The target is a BspA family leucine-rich repeat surface protein from Helicobacter sp. MIT 14-3879, or possibly one domain of it.

Target sequence: MLNGKEIESVNLGEIDTSKITDMSELFADSERECFNGIETWDTSSVENMRRMFAGASCFNQPLDKWNVSNVRDMQGMFYGTESFNQPLDSWDTGKVVTMMGMFAGAKSFNQNLDSWDISNVRYMNDIFKDSPLQDNPPKWWKK

Starting minibinder sequence: ELMSPEEAERAFKKVLRDILQKPHLSDEEKEEFLEKLKEIMGQEELSEELIEAIQALIEFVRSQ

In silico complex, binder last:
């Protein structure tokens, strides 16, 4: 990179996210090509990730280290993400209430989610519509 | 210029989202975002958590 700092990309890891509770739509329809540093975000206070990456077609950063144990809303979180395909099996989804459309149109997403705790999920309509998991869904998916 | 605490939280999230939608910040954009963040932080009755979040974002913008 020129001069040690990309004229191109903000290093997202420099943002202290530890006090943020609502990350809904933060990257909705984002045209960013570089999400460097986002994997280091402290998400432990986040309760809402609704549509966080909806339509972020270039997004494909590992999120397996994120603490999502306080998240209640993952509706549409990866809706229409064309490139996203990272492991999420480590996520503690025990407080999530809605996953409606979470991976709808996530055309590259093909990860094993059998380990997810869906006991509190009330809404998961279209969760895998138009994604690879539509044809090979997690064992807990009914429909 | 007065905002309720709820309006201040919504204003903060809008600024955060606007910053994150940009792949990089011009000097003009940095000044504009900093002015918006300082205006929000100058409101009364903000939670400590919101104040800390705003300060963190100000520091981030300045480092760009």
């Amino acid at each position: 990179m020129l001069n040690g700092k990309e004229i191109e990309s903000v290093n997202l890891g420099e943002i202290d996210t530890s006090k943020i509770t609502d990350m809904s739509e933060l990257f909705a329809d984002s045209e960013r090509e570089c999400f460097n540093g986002i994997e280091t975000w402290d998400t432990s206070s986040v309760e809402n990730m609704r549509r966080m990456f909806a339509g972020a077609s270039c997004f494909n950063q590992p999120l397996d280290k994120w603490n999502v144990s306080n998240v209640r809303d993952m509706q549409g979180m990866f809706y229409g993400t064309e490139s996203f395909n990272q492991p999420l099996d480590s996520w503690d989804t025990g407080k999530v209430v809605t996953m409606m459309g979470m991976f709808a149109g996530a055309k590259s997403f093909n990860q094993n989610l059998d380990s997810w705790d869906i006991s509190n999920v009330r809404y998961m309509n279209d969760i895998f519509k138009d994604s690879p998991l539509q044809d090979n869904p997690p064992k807990w998916w009914k429909k | 210029e007065l905002m309720s605490p709820e309006e201040a939280e919504r204003a903060f999230k809008k600024v955060l989202r606007d910053i994150l939608q940009k792949p990089h910040l011009s000097d003009e954009e940095k000044e504009e975002f900093l002015e918006k963040l300082k205006e929000i932080m100058g409101q009364e009755e903000l939670s400590e958590e919101l104040i800390e979040a705003i300060q963190a974002l100000i520091e981030f913008v300045r480092s760009q």

All structures and binding effects described here are predicted by computation, not measured.

## Trial 1: D18A/Q21F/D27E

In predicted binding, D18A/Q21F/D27E makes the binder superior to the starting design, and this variant becomes the parent, the best design so far. In binder helix 1, Q21 hydrogen-bonds to the backbone of target L26 and A28. F21 instead rests against target F27 and S30, and binder R17 gains a hydrogen bond to the A28 backbone. Positions 18 and 27 of the binder make no steady contact before or after. An aromatic ring plausibly suits the target's F27, but the trial does not isolate its contribution.

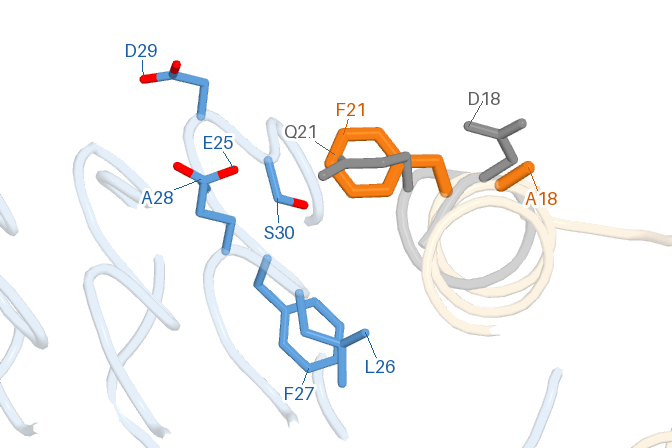
Q21F and D18A are shown with target residues E25 to S30, with old side chains in gray, new ones in orange and target residues in blue. In every panel, a dashed line is a polar contact in that particular model; the text goes by what most predictions agree on, which may be fewer bonds.

## Trial 2: L20W

With L20W, predicted binding is greatly weakened relative to the parent, and no reliable binding arrangement emerges. Binder L20, in helix 1, sits against the hydrophobic target residues L26, F27 and W41, while its backbone hydrogen-bonds to target R32. Tryptophan is also hydrophobic, so the likely difficulty is its size and rigid shape.

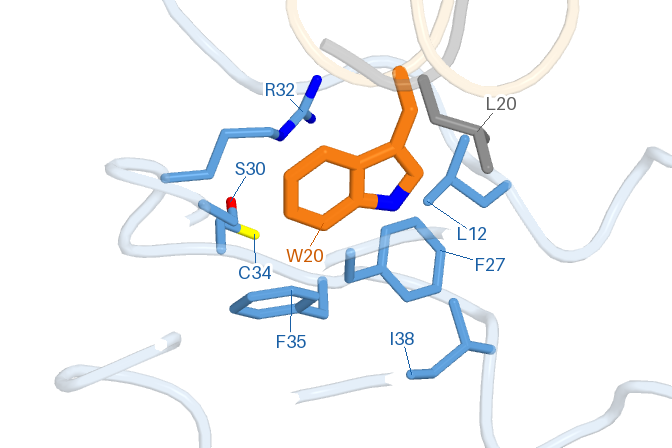
L20W is shown with target L12, F27, R32 and F35.

## Trial 3: L16G/F60W

The modelled effect of L16G/F60W is to reduce binding sharply, leaving the binder's placement uncertain. In the parent, L16 in helix 1 touches target L26, and F60 in helix 3 covers target E14 and I15. Glycine removes a hydrophobic side chain and tends to destabilize helices, while tryptophan needs more room than phenylalanine. Either could be responsible.

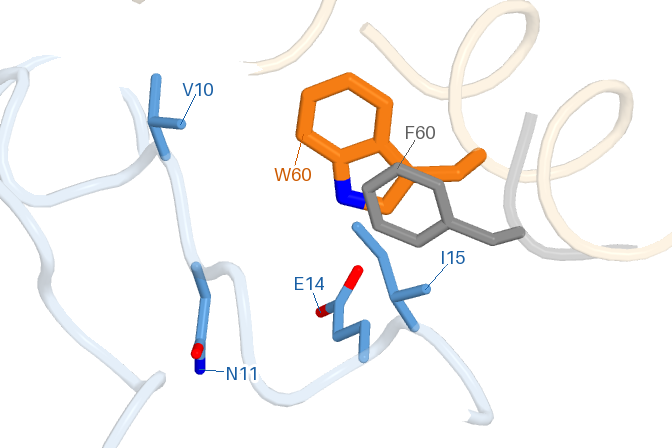
F60W is shown with target V10, N11, E14 and I15.

## Trial 4: R17Q/L20P/H24Y

The R17Q/L20P/H24Y variant is predicted to bind far worse and has no dependable docked structure. The parent's R17 hydrogen-bonds to the backbone of target E25 and A28, its L20 occupies the hydrophobic patch, and its loop residue H24 touches target I7. Proline lacks the amide hydrogen that a helix uses and may distort helix 1, though the shorter residue at 17 or the larger one at 24 could also contribute.

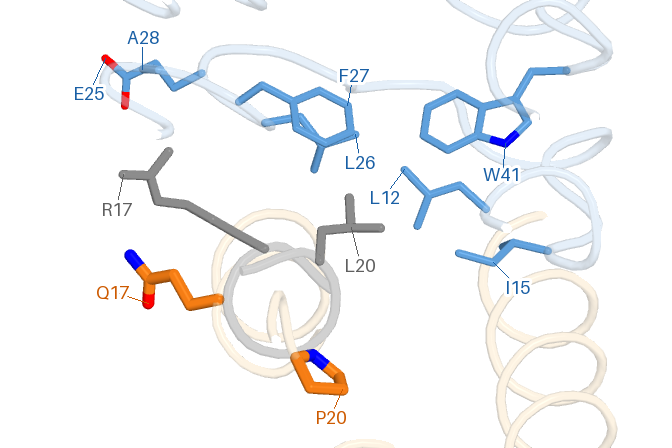
L20P and R17Q are shown with target E25 to A28 and W41, with the variant laid onto the parent's pose.

## Trial 5: L20Y/H24T

L20Y/H24T is expected to make the binder far inferior to the parent, with no well-defined complex. Tyrosine puts a large ring and a hydroxyl where leucine meets target L26, F27 and W41, and threonine shortens the binder residue next to target I7. Crowding at position 20 would agree with the tryptophan result, but the two replacements cannot be separated.

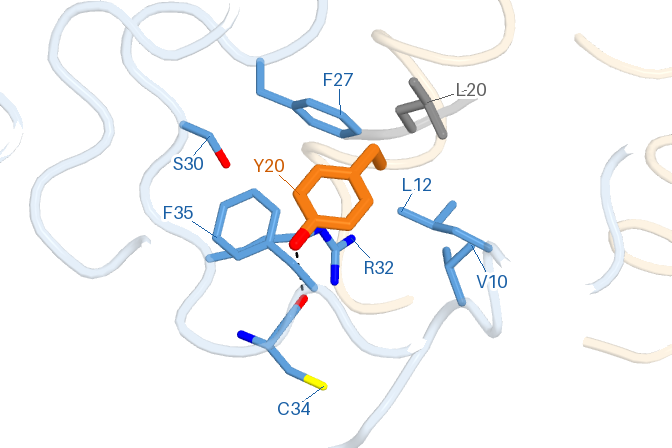
L20Y is shown with target L12, F27, R32 and F35.

## Trial 6: K22P/E52Y/F60W

For K22P/E52Y/F60W, computed binding is much weaker than the parent's, and the binding mode is unresolved. The parent's K22, in a loop, only grazes target R32, but proline could restrict that loop. Tyrosine cannot reproduce the salt bridge between binder E52 and target K19, and tryptophan again enlarges the residue over target E14 and I15. The share of each in the loss is unknown.

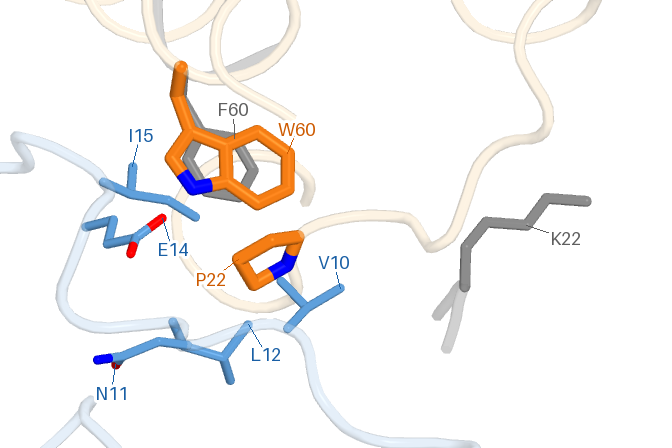
F60W and K22P are shown with target V10, E14 and I15, with the variant laid onto the parent's pose.

## Trial 7: R17A/F21E/L57K

R17A/F21E/L57K strongly reduces predicted binding and yields no trustworthy placement. Alanine cannot make the side-chain hydrogen bonds of binder R17. Glutamate replaces the ring against target F27 and S30 with a negative charge near an already acidic loop. Lysine adds a charge in helix 3 where L57 lightly brushes target I15. All three are plausible liabilities.

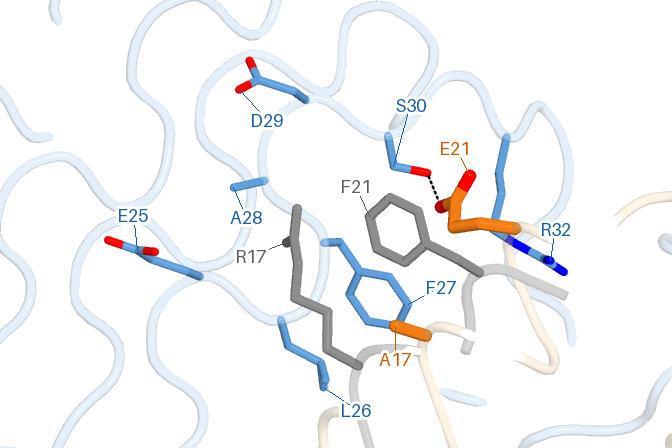
F21E and R17A are shown with target residues E25 to S30 and R32.

## Trial 8: L20F/A53L/L57E

The L20F/A53L/L57E variant binds far worse in the prediction and adopts a different pose. Binder F20 keeps target F27 but leaves L26 and W41 for L12, R32 and F35, and its backbone bonds to S30 instead of R32. Binder position 53 moves from target K19 to V10 and L12, and E57 forms a salt bridge with target R32. The larger residues at 20 and 53 may not fit the original arrangement, and the new contacts evidently do not compensate.

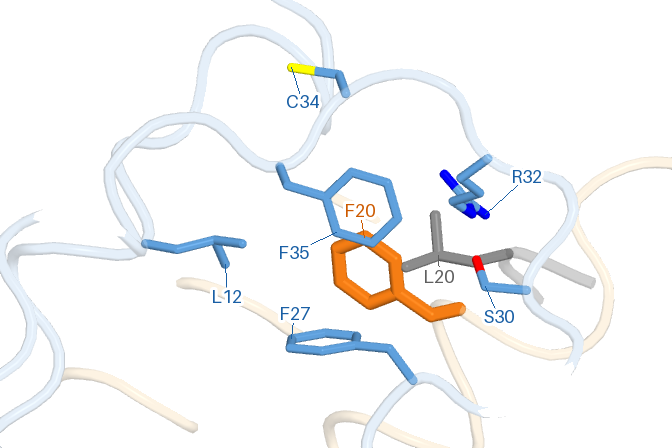
L20F is shown with target L12, F27, S30, R32 and F35, with the parent laid onto the new pose.

## Trial 9: L20S/L57G/F60L

L20S/L57G/F60L makes the binder far inferior to the parent in modelled binding, and its position on the target is uncertain. Serine is small and polar for the patch at target L26, F27 and W41. Glycine and leucine offer less surface near target I15, and glycine may loosen helix 3. The combined loss of hydrophobic surface is a reasonable explanation.

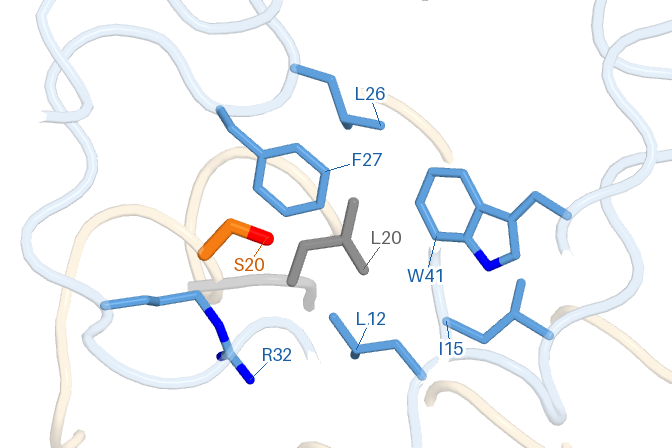
L20S is shown with target L26, F27, R32 and W41.

## Trial 10: R17W/H24L/Q64Y

Under R17W/H24L/Q64Y, predicted binding is severely weakened, with no credible complex to inspect. Tryptophan lacks the flexible reach and multiple donors with which binder R17 engages the target backbone. Leucine removes the polar ring beside target I7, and tyrosine replaces the terminal glutamine that hydrogen-bonds to target E14. No single cause can be assigned.

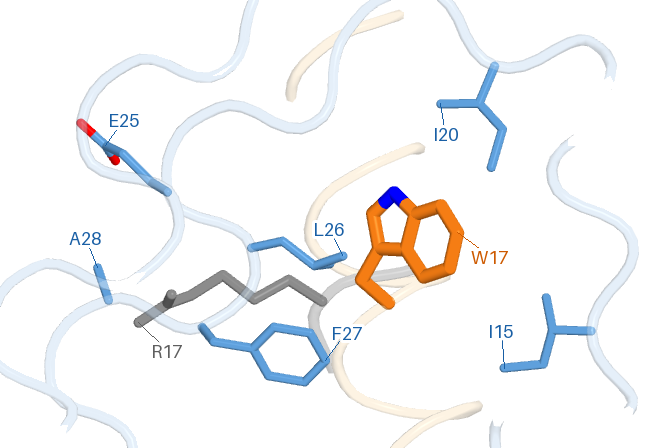
R17W is shown with target E25, L26, F27 and A28.

## Trial 11: E49Q

The predicted effect of E49Q is to boost binding, and the replacement is carried into the new parent. In binder helix 3, E49 makes only marginal contact with target K19, whereas Q49 settles against it. Glutamate might seem the natural partner for lysine, but binder E52 already supplies that salt bridge. A neutral amide may fit more closely without burying another charge.

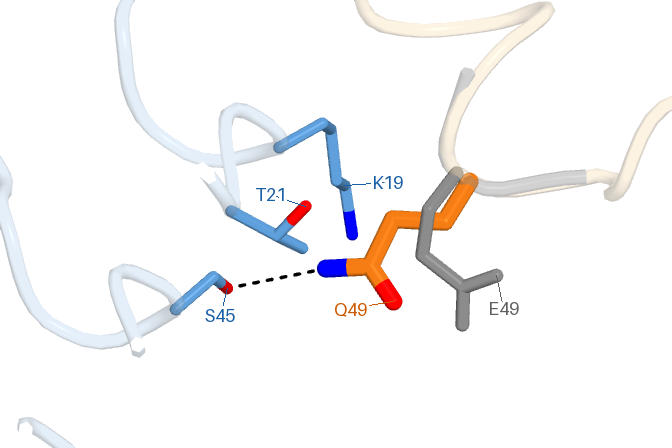
E49Q is shown with target K19, T21 and S45.

## Trial 12: L20M/A56Q

The L20M/A56Q variant is expected to bind far worse than the parent. Binder M20 keeps leucine's contacts and adds target I15. In helix 3, A56 lies against target D16, while Q56 also hydrogen-bonds to it and reaches target K19. Binder F21, however, loses target F27. The longer side chains may disturb the close fit, although the added contacts give little warning of so large a loss.

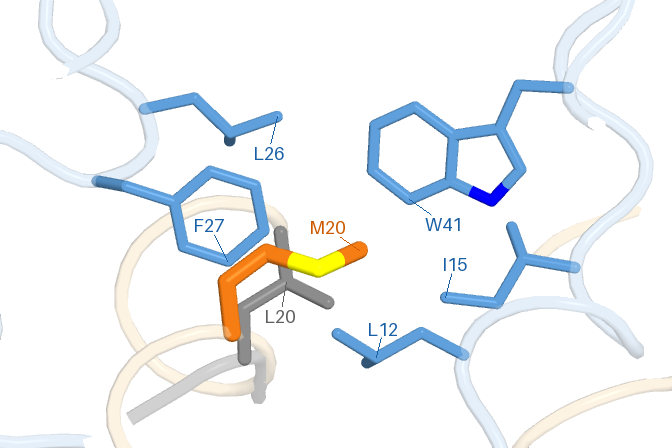
L20M is shown with target I15, L26, F27 and W41.

## Trial 13: R17A

R17A alone makes the binder far inferior to the parent in computed binding. The hydrogen bonds to the backbone of target E25 and A28 disappear, and contact with target L26 becomes faint. Binder F21, one helical turn away, also loses target F27 and S30. Arginine therefore appears both to grip this loop and to hold its neighbor in place, and its removal could by itself account for trial 7.

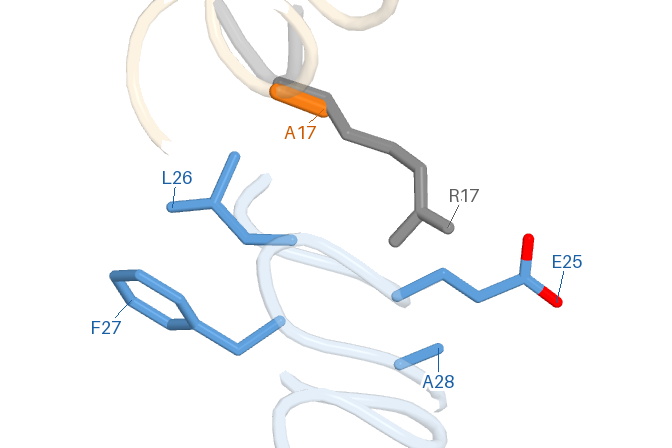
R17A is shown with target E25, L26, F27 and A28.

## Trial 14: F21N

With F21N, predicted binding is essentially unchanged, and the parent keeps F21. Asparagine stays in contact with target F27 and hydrogen-bonds to S30 and the L26 backbone. Binder L16 also gains target I20, and binder L20 gains target L12. These contacts seem to offset the loss of the ring, so position 21 need not be aromatic.

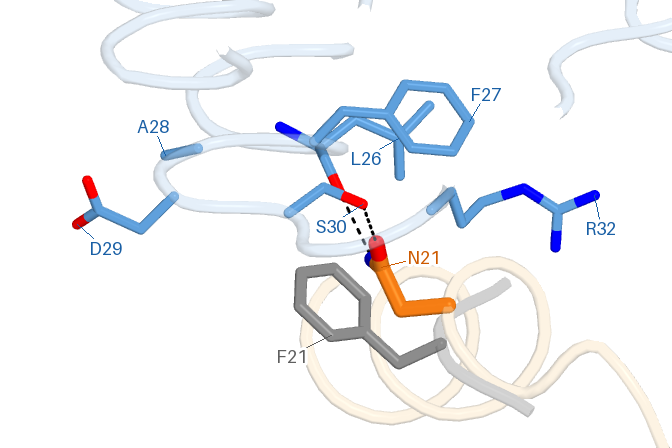
F21N is shown with target L26, F27, A28 and S30.

## Trial 15: L20W

L20W, now made in the parent containing Q49, again reduces predicted binding sharply. This time a bound structure is available. Binder W20 keeps target F27 and the backbone bond to R32, but trades L26 and W41 for L12, S30 and F35. Binder F21 loses target F27, and binder E9 comes close to the like charge of target D22. The ring apparently cannot sit where leucine does and shifts the surrounding interface.

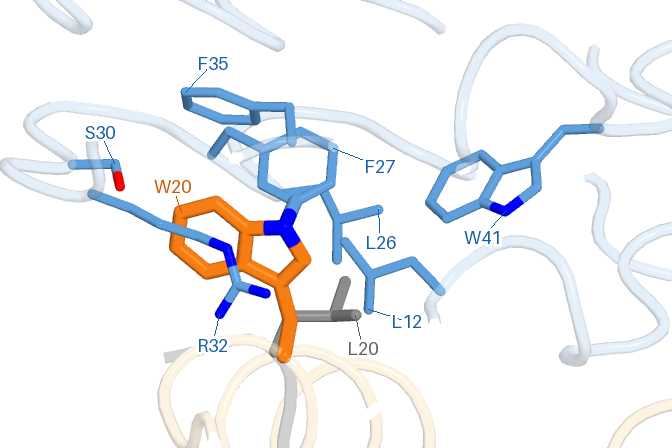
L20W is shown with target L12, L26, F27, F35 and W41.

## Trial 16: K13I/H24N/Q49E

The K13I/H24N/Q49E variant is computed to bind far worse. Binder K13, in helix 1, forms a salt bridge with target D22 and hydrogen-bonds to the side chain and backbone of S24, whereas I13 merely skims target I20 and D22. Binder position 24 remains in slight contact, and E49 still touches target K19. Elsewhere, binder R17 loses its bond to A28, F21 loses F27 and A53 loses K19. Removal of the lysine's polar network is the likeliest cause, but the trial also reverses the favorable E49Q.

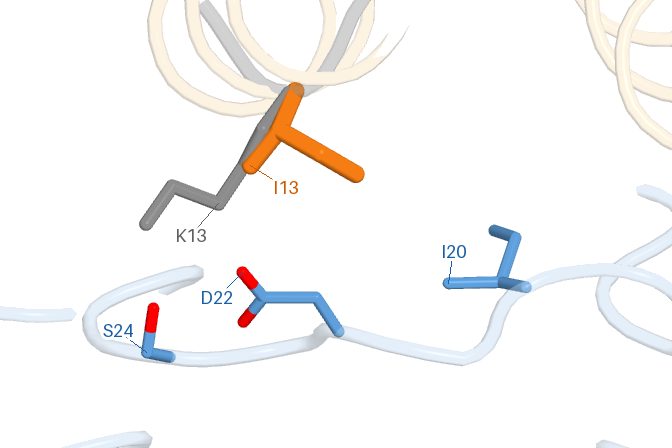
K13I is shown with target I20, D22 and S24.

## Trial 17: F21Y

F21Y presumably makes the binder inferior to the parent, according to the model. Tyrosine retains the contacts with target F27 and S30 and adds a hydrogen bond to the A28 backbone, so the contacts do not explain the decline. Asparagine is tolerated here, which argues against polarity alone. A hydroxyl at the end of a rigid ring may be awkward to accommodate.

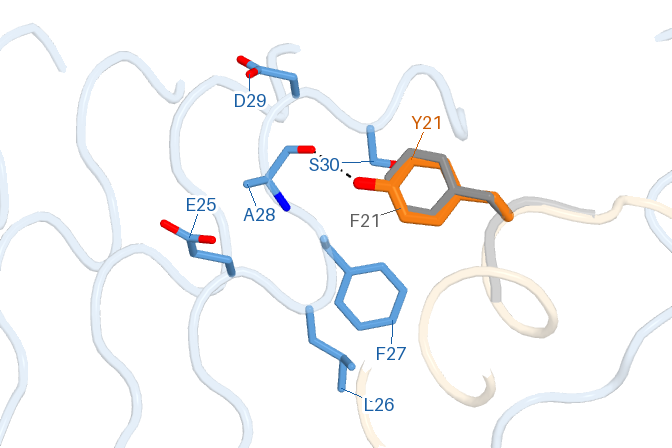
F21Y is shown with target F27, A28, D29 and S30.

## Trial 18: R17K/L20G

For R17K/L20G, predicted binding is far weaker than the parent's, and the binder cannot be placed reliably. Lysine keeps the charge of R17 but lacks the broad guanidinium group that bonds to the backbone of target E25 and A28. Glycine leaves no side chain for target L26, F27 and W41. Because that change could be enough, the trial does not show whether lysine can stand in for arginine.

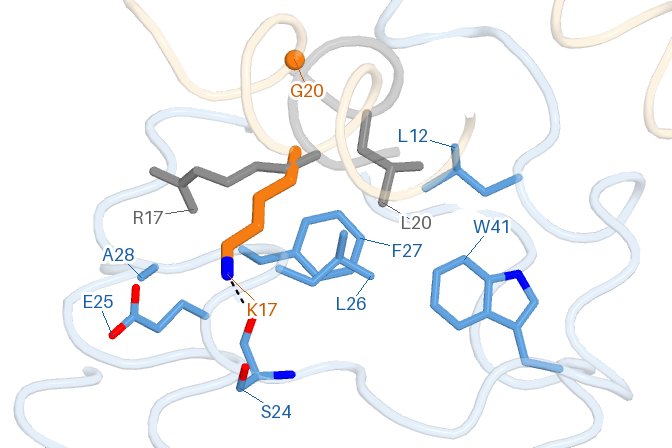
L20G and R17K are shown with target E25 to A28 and W41.

## Trial 19: L2H/E9Q

The modelled effect of L2H/E9Q is to boost binding, and both replacements are kept. Binder position 2 has no steady target contact as either residue. In helix 1, E9 lightly touches target T21, and Q9 lightly touches both T21 and D22. Removing a negative charge near D22 may relieve repulsion, but the contacts change little and neither replacement is tested alone.

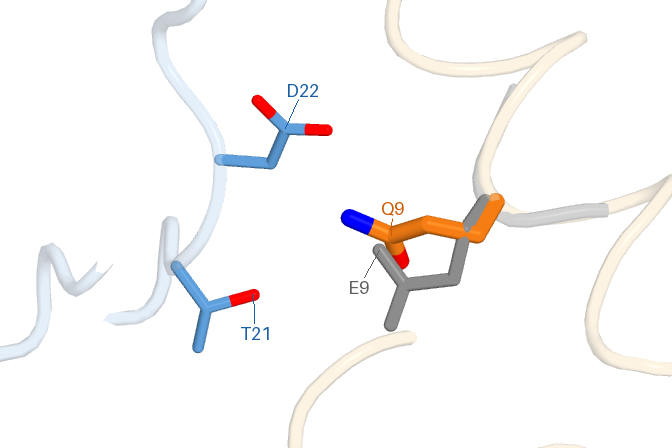
E9Q is shown with target T21 and D22.

## Final design

The best design carries L2H/E9Q/D18A/Q21F/D27E/E49Q. It is predicted to bind far better than the starting design, with a confidently modelled interface.

Final sequence: EHMSPEEAQRAFKKVLRAILFKPHLSEEEKEEFLEKLKEIMGQEELSEQLIEAIQALIEFVRSQ

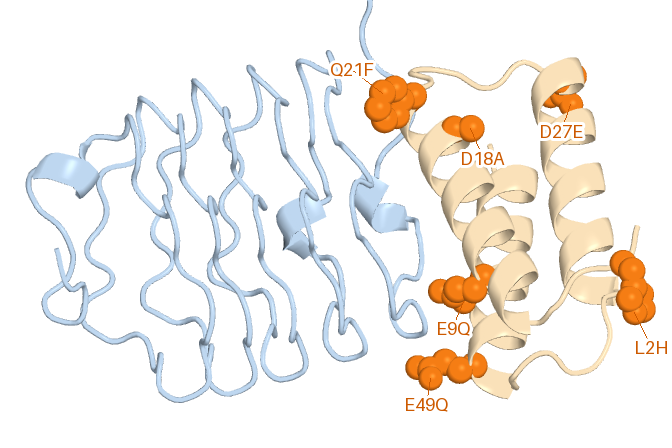
The whole final complex is shown with the target in pale blue, the binder in pale orange and the side chains that differ from the start as orange spheres.

## What the predictions favor

The predictions favor a binder whose first helix presents both hydrogen-bond donors and closely fitting hydrophobic residues to the target loop from I20 to R32. Single replacements give the clearest support for arginine at binder position 17, which bonds to the backbone of target E25 and A28, and leucine at 20, which fits against L26, F27 and W41. Every variant altering either position fares far worse, though most carry other replacements. Lysine at 13, paired with target D22 and S24, also appears important. Binder F12 and L16 add hydrophobic contact with target I20 and L26, respectively. Position 21 accepts phenylalanine or asparagine against target F27, with tyrosine less favorable.

In helix 3, the favored arrangement surrounds target K19 with a neutral Q49, a salt-bridging E52 and a small A53. Binder A56 lies against target D16, and F60 covers V10, E14 and I15. At the edges, binder H24 hydrogen-bonds to target S9 and Q64 to E14. Apart from Q49, the evidence for these residues comes only from contacts and combined replacements.

The changes to avoid are a bulky ring at binder position 20, truncation at 17 and, less certainly, loss of the lysine at 13, an acidic residue near target D22, or glycine and proline within the helices. Added contacts alone are a poor guide, since several variants gain them while losing predicted binding.